# Minibinder interface review: a Myxococcota STAS/SEC14 domain-containing protein

The target was a STAS/SEC14 domain-containing protein from Myxococcota.

Target sequence: MHTWSLPEQVCLPRGLAAVRGSVFILYHPQQPSVERAQRECHAFRQLHGHFDSVSVLIWSGRPFPPPCAEVRSLYAEAFRSGPSVEAVAWVVDTVLGVGRSIVASISAQMFPLGAETRIFHEPFEAAGWLSARAGEGSGDVDAILDGLDALDRATPELA

Starting binder: SREVEEEVAEYLRKAMERFREFIRERREEFEERVEERRGNLSEEELERMEERFRRFIRRARRRAFRSVVRRIRRMRRRGREEEEEQ

Modelled complex:
């Protein structure tokens, strides 16, 4: 049995994950470096033993260019070695359109086939969808929004 | 309580709809401005316009997040206080 408590808070700092209910939240205003991905994957693995299943919310600012192959491999390994992933919510924050096909391709590389995946344009919608799910992989909507806000505030604005 | 959660769900639905409409309207206005200047915008000018729009939306979203979270927490806190009084 894992002996440490899993906080419902921003994992410390500069783009670490937030956990709210059984929702693991990542905020990528820019594509993550290998080092950042390693830290996020470590945090995800720490959920093992606390949850049988989780959902993942990835709030991505710019889907282009896609993350490098090493980063995609790190996430692919982590999302198959921690708790089961029930649902994936991608939030693509683009000005003039949606890179849906690129996001779908990245998602297929990173997540196991059984995860229900949706792409949203606003984090509100993703939080609503995840909070309405029955069972595991859910969380209170205000907790999810608070997690998104905390990660957004902790991340410097794009240069 | 179930009554509080029904109120929260209805509030959230309305807040999401209002914000979605706000974003749609602002995006349409932005696209119109870009279209009006088509042929007279360099790639650099377009990128600057897009960046300013993105920052505007990000600030608006931050305000909306805080407002919604505060309201939902207040609604739930009041519900708990009412239960304790009984």
């Amino acid at each position: 049995m894992h002996t440490w408590s899993l906080p419902e808070q921003v994992c410390l700092p500069r783009g670490l994950a937030a956990v709210r209910g059984s929702v693991f939240i990542l905020y990528h205003p820019q594509q993550p470096s290998v080092e950042r991905a390693q830290r996020e994957c470590h945090a995800f693995r720490q959920l093992h033993g606390h949850f049988d299943s989780v959902s993942v919310l990835i709030w991505s600012g710019r889907p282009f260019p896609p993350p490098c192959a090493e980063v995609r491999s790190l996430y692919a390994e982590a999302f198959r070695s921690g708790p089961s992933v029930e649902a994936v919510a991608w939030v693509v924050d683009t000005v003039l359109g949606v890179g849906r096909s690129i996001v779908a391709s990245i998602s297929a590389q990173m997540f196991p086939l059984g995860a229900e995946t949706r792409i949203f344009h606003e984090p509100f919608e993703a939080a609503g969808w995840l909070s309405a799910r029955a069972g595991e992989g859910s969380g209170d909507v205000d907790a999810i929004l608070d997690g998104l806000d905390a990660l957004d505030r902790a991340t410097p604005e794009l240069a | 309580s179930r009554e509080v959660e029904e109120e929260v769900a209805e509030y959230l639905r309305k807040a999401m709809e209002r914000f979605r409409e706000f974003i749609r309207e602002r995006r349409e206005e932005f696209e119109e401005r870009v279209e009006e200047r088509r042929g007279n915008l360099s790639e650099e000018e377009l990128e600057r316009m897009e960046e300013r729009f993105r920052r505007f939306i990000r600030r608006a979203r931050r305000r909306a997040f805080r407002s919604v979270v505060r309201r939902i927490r207040r609604m739930r806190r009041r519900g708990r206080e009412e239960e304790e009084e009984q």

Every structure and binding effect described here was predicted by computation, not measured.

## Target R62 and the surrounding charges

Round 1 made the binder substitution R54→H, and predicted binding improved. On the second helix, R54 had sat near the target's R62, positive beside positive. Histidine rested against that arginine instead, probably relieving repulsion. Although the binder's own R62 lost a backbone hydrogen bond to target D152, this became the running best.

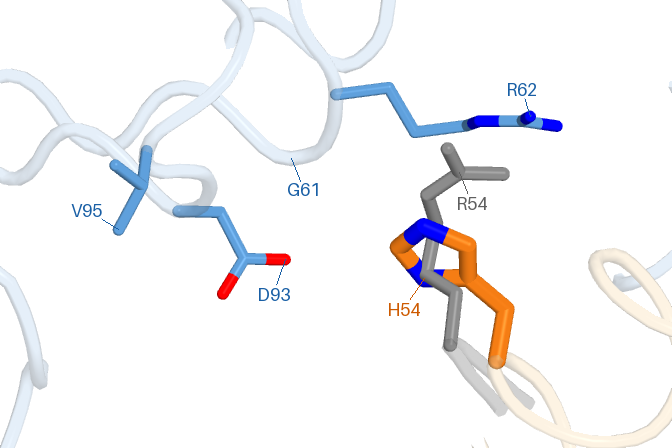
R54→H near target R62, D93 and V95, with the old side chain gray, the new one orange and target residues blue. The close-ups each come from a single predicted structure, whose polar contacts are dashed; the description keeps to bonds found in a majority of the models.

Round 2 tried R20→M/R58→Q/R61→H/R62→Q, which was inferior by the score. These binder arginines had formed salt bridges with target E125, D152 and E122. None of their replacements held a steady contact, and the binder adopted a different pose. Together, the charges probably helped position it.

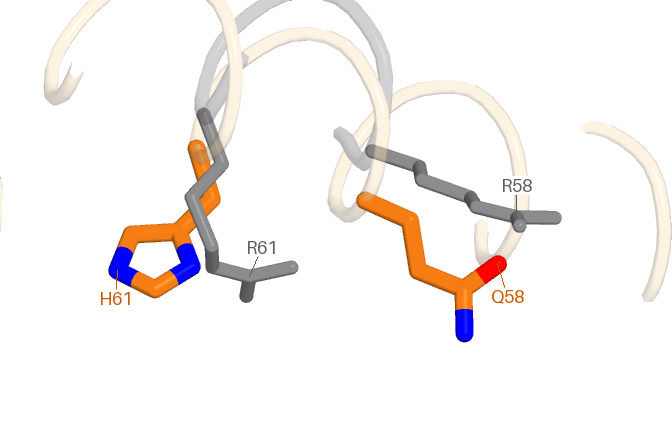
R58→Q and R61→H, with the old binder laid onto the new pose and no target residue close enough to draw.

## The surface around target F124

With F65→M in round 3, predicted binding was essentially unchanged. Methionine kept the phenylalanine's contacts with target P123, F124, L145 and D149, but missed W59 and L148. This largely hydrophobic patch apparently did not require a ring. The running best retained F65.

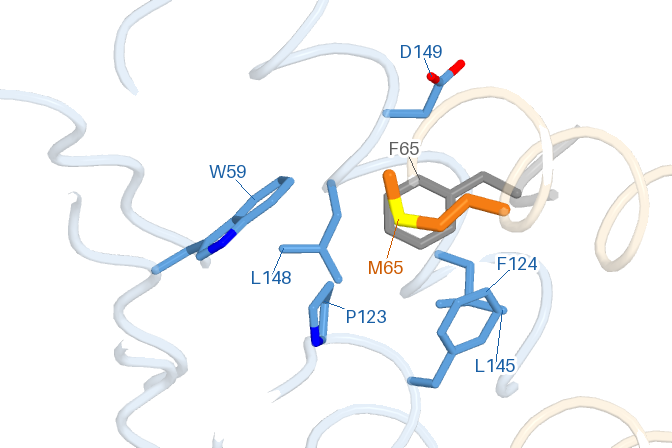
F65→M among target W59, P123, F124, L145, L148 and D149.

Round 4 introduced M16→T/R20→K/E84→A and was superior by the score. On the first helix, threonine touched target F124 as methionine had, while lysine kept the salt bridge to target E125 and also lay against it. Position 84 had no steady contact either way. Binder R62 regained its backbone hydrogen bond to target D152. The substitutions could not be credited separately, and all entered the running best.

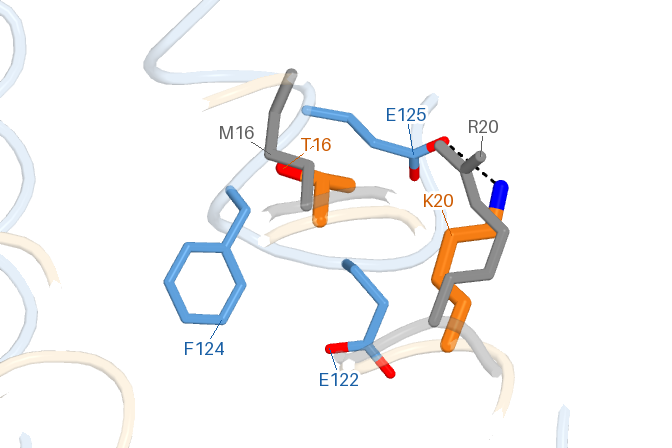
M16→T and R20→K beside target E122, F124 and E125.

F19→L/H54→S/R66→H, in round 5, sharply reduced predicted binding. Binder F19 had touched target E122 and F124, H54 had rested on target R62, and R66 had paired with target D149, though close to the positive R153. The variant could not be placed reliably, so the costliest change remained unknown.

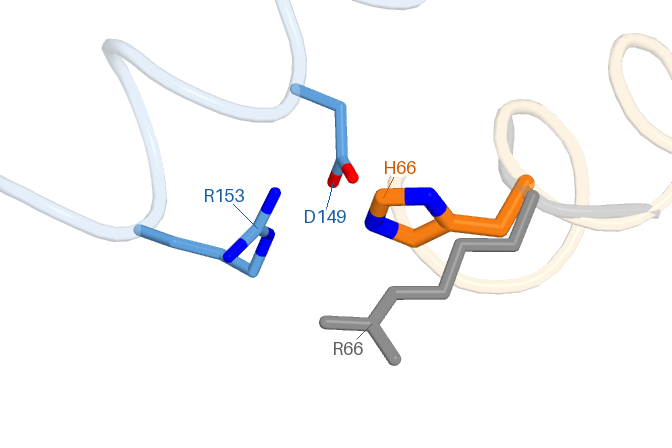
R66→H near target D149 and R153, with the variant laid onto the earlier design's pose.

Round 6 combined T16→W/R55→D/F65→Y and was far inferior by the score. Tryptophan spread across target E122, F124 and E125, while binder F19 lost F124 and K20 lost its salt bridge. Tyrosine hydrogen-bonded to the target's F124 backbone but gave up W59, L148 and D149. Position 55 lost only marginal contacts. The added bulk may have disturbed the fit around F124.

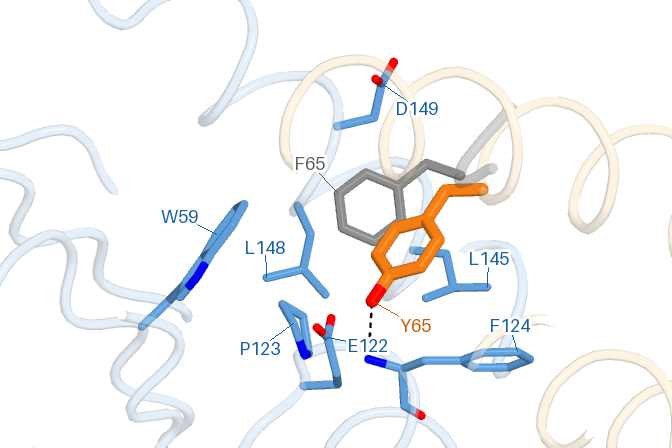
F65→Y with target W59, E122, P123, F124, L145, L148 and D149.

## The periphery and the target's acidic residues

Round 7 reversed a charge with R33→E, leaving predicted binding about the same. Neither side chain at this first-helix position steadily touched the target, which likely explained the tolerance. It was not carried forward.

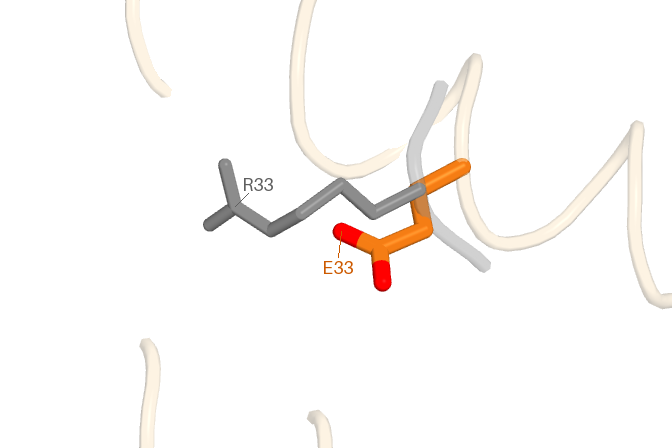
R33→E, with no target residue close enough to draw.

In round 8, R58→Y greatly reduced predicted binding. The arginine had formed a salt bridge with target D152 and hydrogen bonds to the backbone of D152 and T155. Tyrosine kept only the contact with target E157. New salt bridges from binder R59 to target E157 and binder R61 to target D93 did not compensate, suggesting that arginine's charge and hydrogen bonding both suited this site.

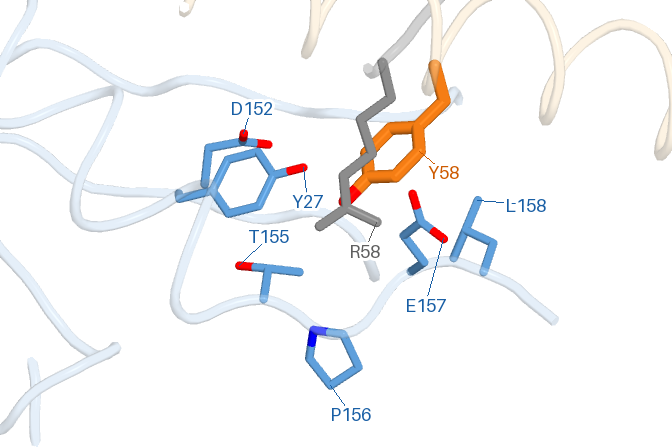
R58→Y near target Y27, D152, T155, P156 and E157.

Round 9 brought R27→L/R66→F/R73→E, and the result was much inferior by the score. Leucine only grazed target V95, which R27 had rested against, and phenylalanine abandoned the salt bridge to target D149. Glutamate turned the attraction to target D142 into a meeting of negative charges, a plausible but unisolated cause.

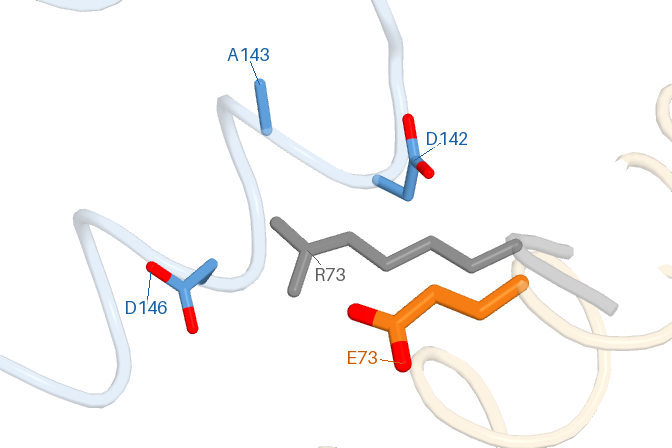
R73→E beside target D142, A143 and D146.

After V8→P/K20→N/R76→F in round 10, predicted binding was heavily reduced. Asparagine gave up the salt bridge to target E125. Phenylalanine traded the one to target D142 for contact with V141 and D142, and binder R58 lost its bridge to target D152. Proline, like valine, only brushed target V141, though it may have strained the first helix.

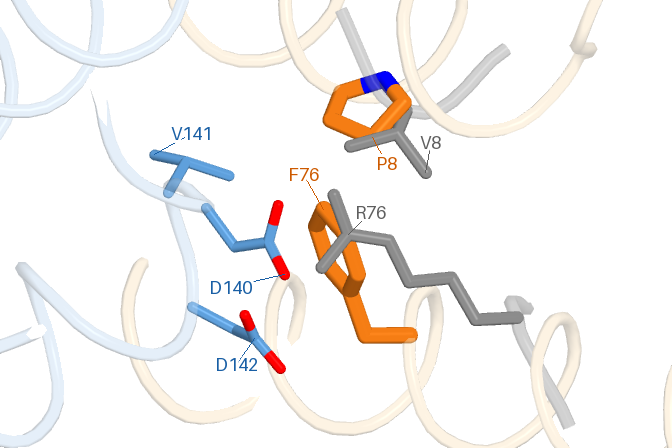
R76→F and V8→P near target D140, V141 and D142.

Round 11 tested K20→A/R62→E/F65→Y, which was far inferior by the score and yielded no dependable placement. It removed the lysine paired with target E125, added a hydroxyl at the hydrophobic patch and put an acid where binder R62 had bridged to target D152 and E157. Repulsion was a reasonable suspect, but there were no new contacts to check.

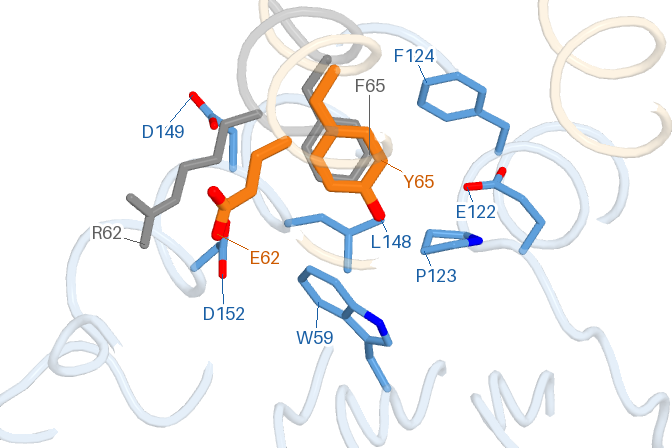
F65→Y and R62→E with target W59, P123, F124, D149 and D152.

## Where the first helix meets the target

V8→I made no appreciable difference to predicted binding in round 12. Both side chains only skimmed target V141. Binder I72 gained contact with that valine and L12 lost it, perhaps an even exchange. V8 stayed.

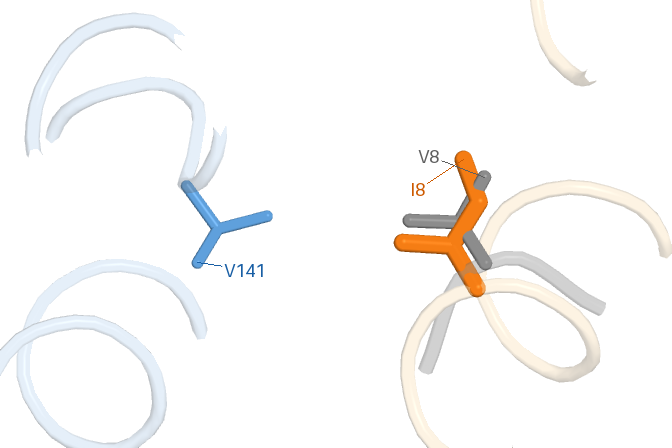
V8→I next to target V141.

Round 13 made the single substitution T16→Y, and predicted binding was strongly reduced. Tyrosine kept the contact with target F124 and added a hydrogen bond to E125, but binder K20 lost its salt bridge to that glutamate. As with tryptophan earlier, a large ring seemed to intrude on its neighbors' interactions.

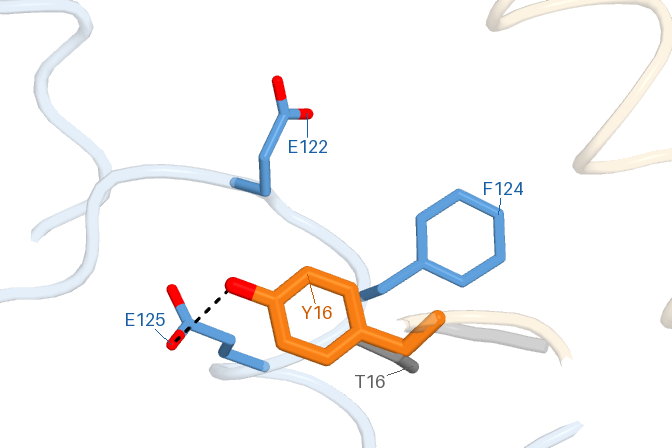
T16→Y beside target E122, F124 and E125.

## The contact face of the second helix

Round 14 applied H54→L/A64→V/R73→L/R76→M, which proved far inferior by the score. Position 54 moved from target R62 to L96, while valine touched target F124 as alanine had. Both salt bridges to target D142 vanished, the pose shifted, and binder R58 lost its bridge to target D152. Hydrophobic side chains were probably poor partners for D142.

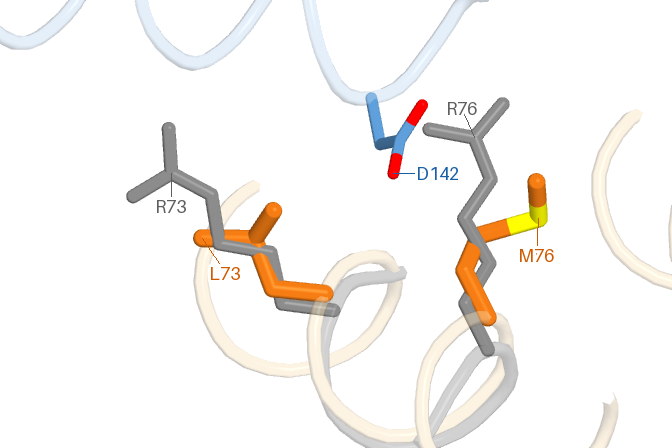
R73→L and R76→M near target D142, with the old binder laid onto the new pose.

With F65→M/R66→Q/V68→M/V69→I in round 15, predicted binding improved. M65 covered the phenylalanine's patch except for target W59. Q66 replaced the salt bridge to target D149 with a hydrogen bond, possibly helping by removing a positive charge near target R153. M68 kept target F124 but left L145, and I69 kept L145 while exchanging D142 for D146. F65→M alone had been neutral earlier, so the gain probably involved the other substitutions. This became the running best.

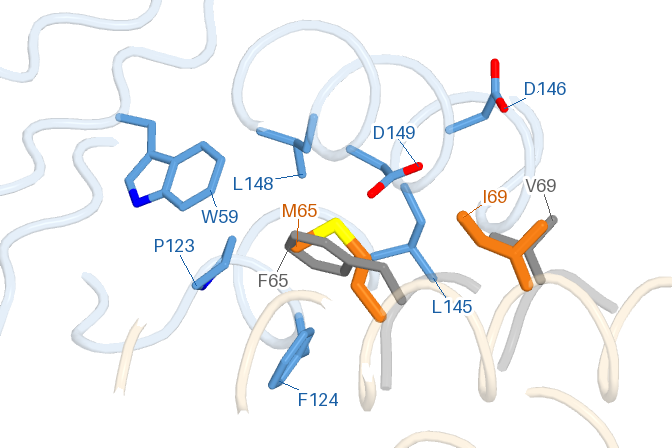
F65→M and V69→I with target P123, F124, L145, D146, L148 and D149.

Round 16 tried T16→F/E51→W/H54→W/M68→L, and predicted binding was markedly reduced. F16 kept target F124 but exchanged E125 for G128. Both tryptophans lay against target R62, W51 also reached L158, and histidine's hydrogen bond to R62 was gone. L68 added target L145. The contacts did not clearly explain so large a loss, though it again coincided with an aromatic at 16.

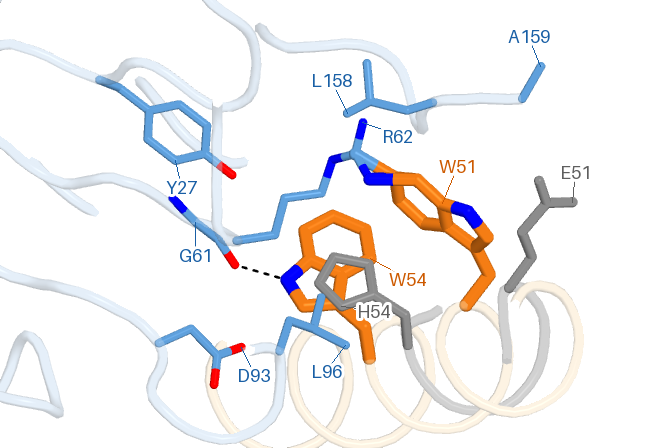
H54→W and E51→W near target R62, D93, L96 and L158.

M65→Q, in round 17, was inferior by the score. Glutamine hydrogen-bonded to the target's L145 backbone but lost P123 and L148, and binder Q66 let go of target D149. Since the two side chains are similar in size, polarity was the likely problem.

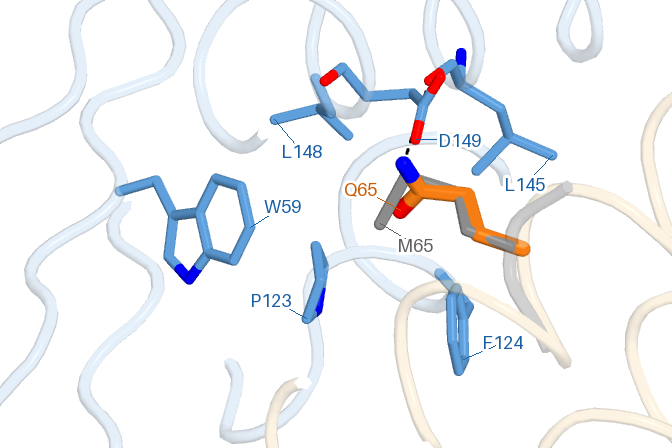
M65→Q among target W59, P123, F124, L145, L148 and D149.

## What the target wants from a binder

The best design came from round 15 and carried M16→T/R20→K/R54→H/F65→M/R66→Q/V68→M/V69→I/E84→A. Its modelled interface was confident, and predicted binding was greatly improved over the start.

Final binder: SREVEEEVAEYLRKATERFKEFIRERREEFEERVEERRGNLSEEELERMEERFHRFIRRARRRAMQSMIRRIRRMRRRGREEEAEQ

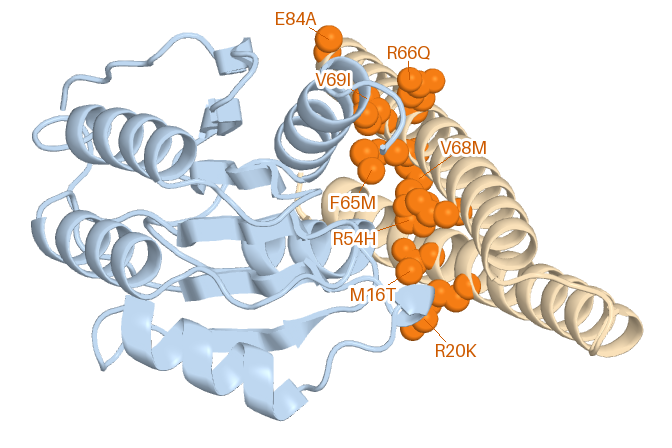
The final complex, with the target pale blue, the binder pale orange and side chains that differ from the start as orange spheres.

The predictions favored a hydrophobic center on the second helix, with methionine or phenylalanine at binder position 65 against target P123, F124, L145 and L148. Binder F19, M68, I69 and I72 extended that surface, while position 16 did best with threonine.

Around it, they favored positive side chains facing the target's acids: binder K20 at E125, R61 at E122, R58 and R62 at D152, R59 at E157, and R73 and R76 at D142. Only R58 among these was tested alone. Near the target's own arginines, the best design used mostly uncharged polar residues, H54 beside R62 and Q66 at D149 near R153.

The predictions argued against aromatics at 16, tyrosine at 58, glutamine at 65 and, less directly, tyrosine at 65. They also disfavored combinations that removed or reversed the charges facing target D142, D152 and E125, even when new hydrophobic contacts formed.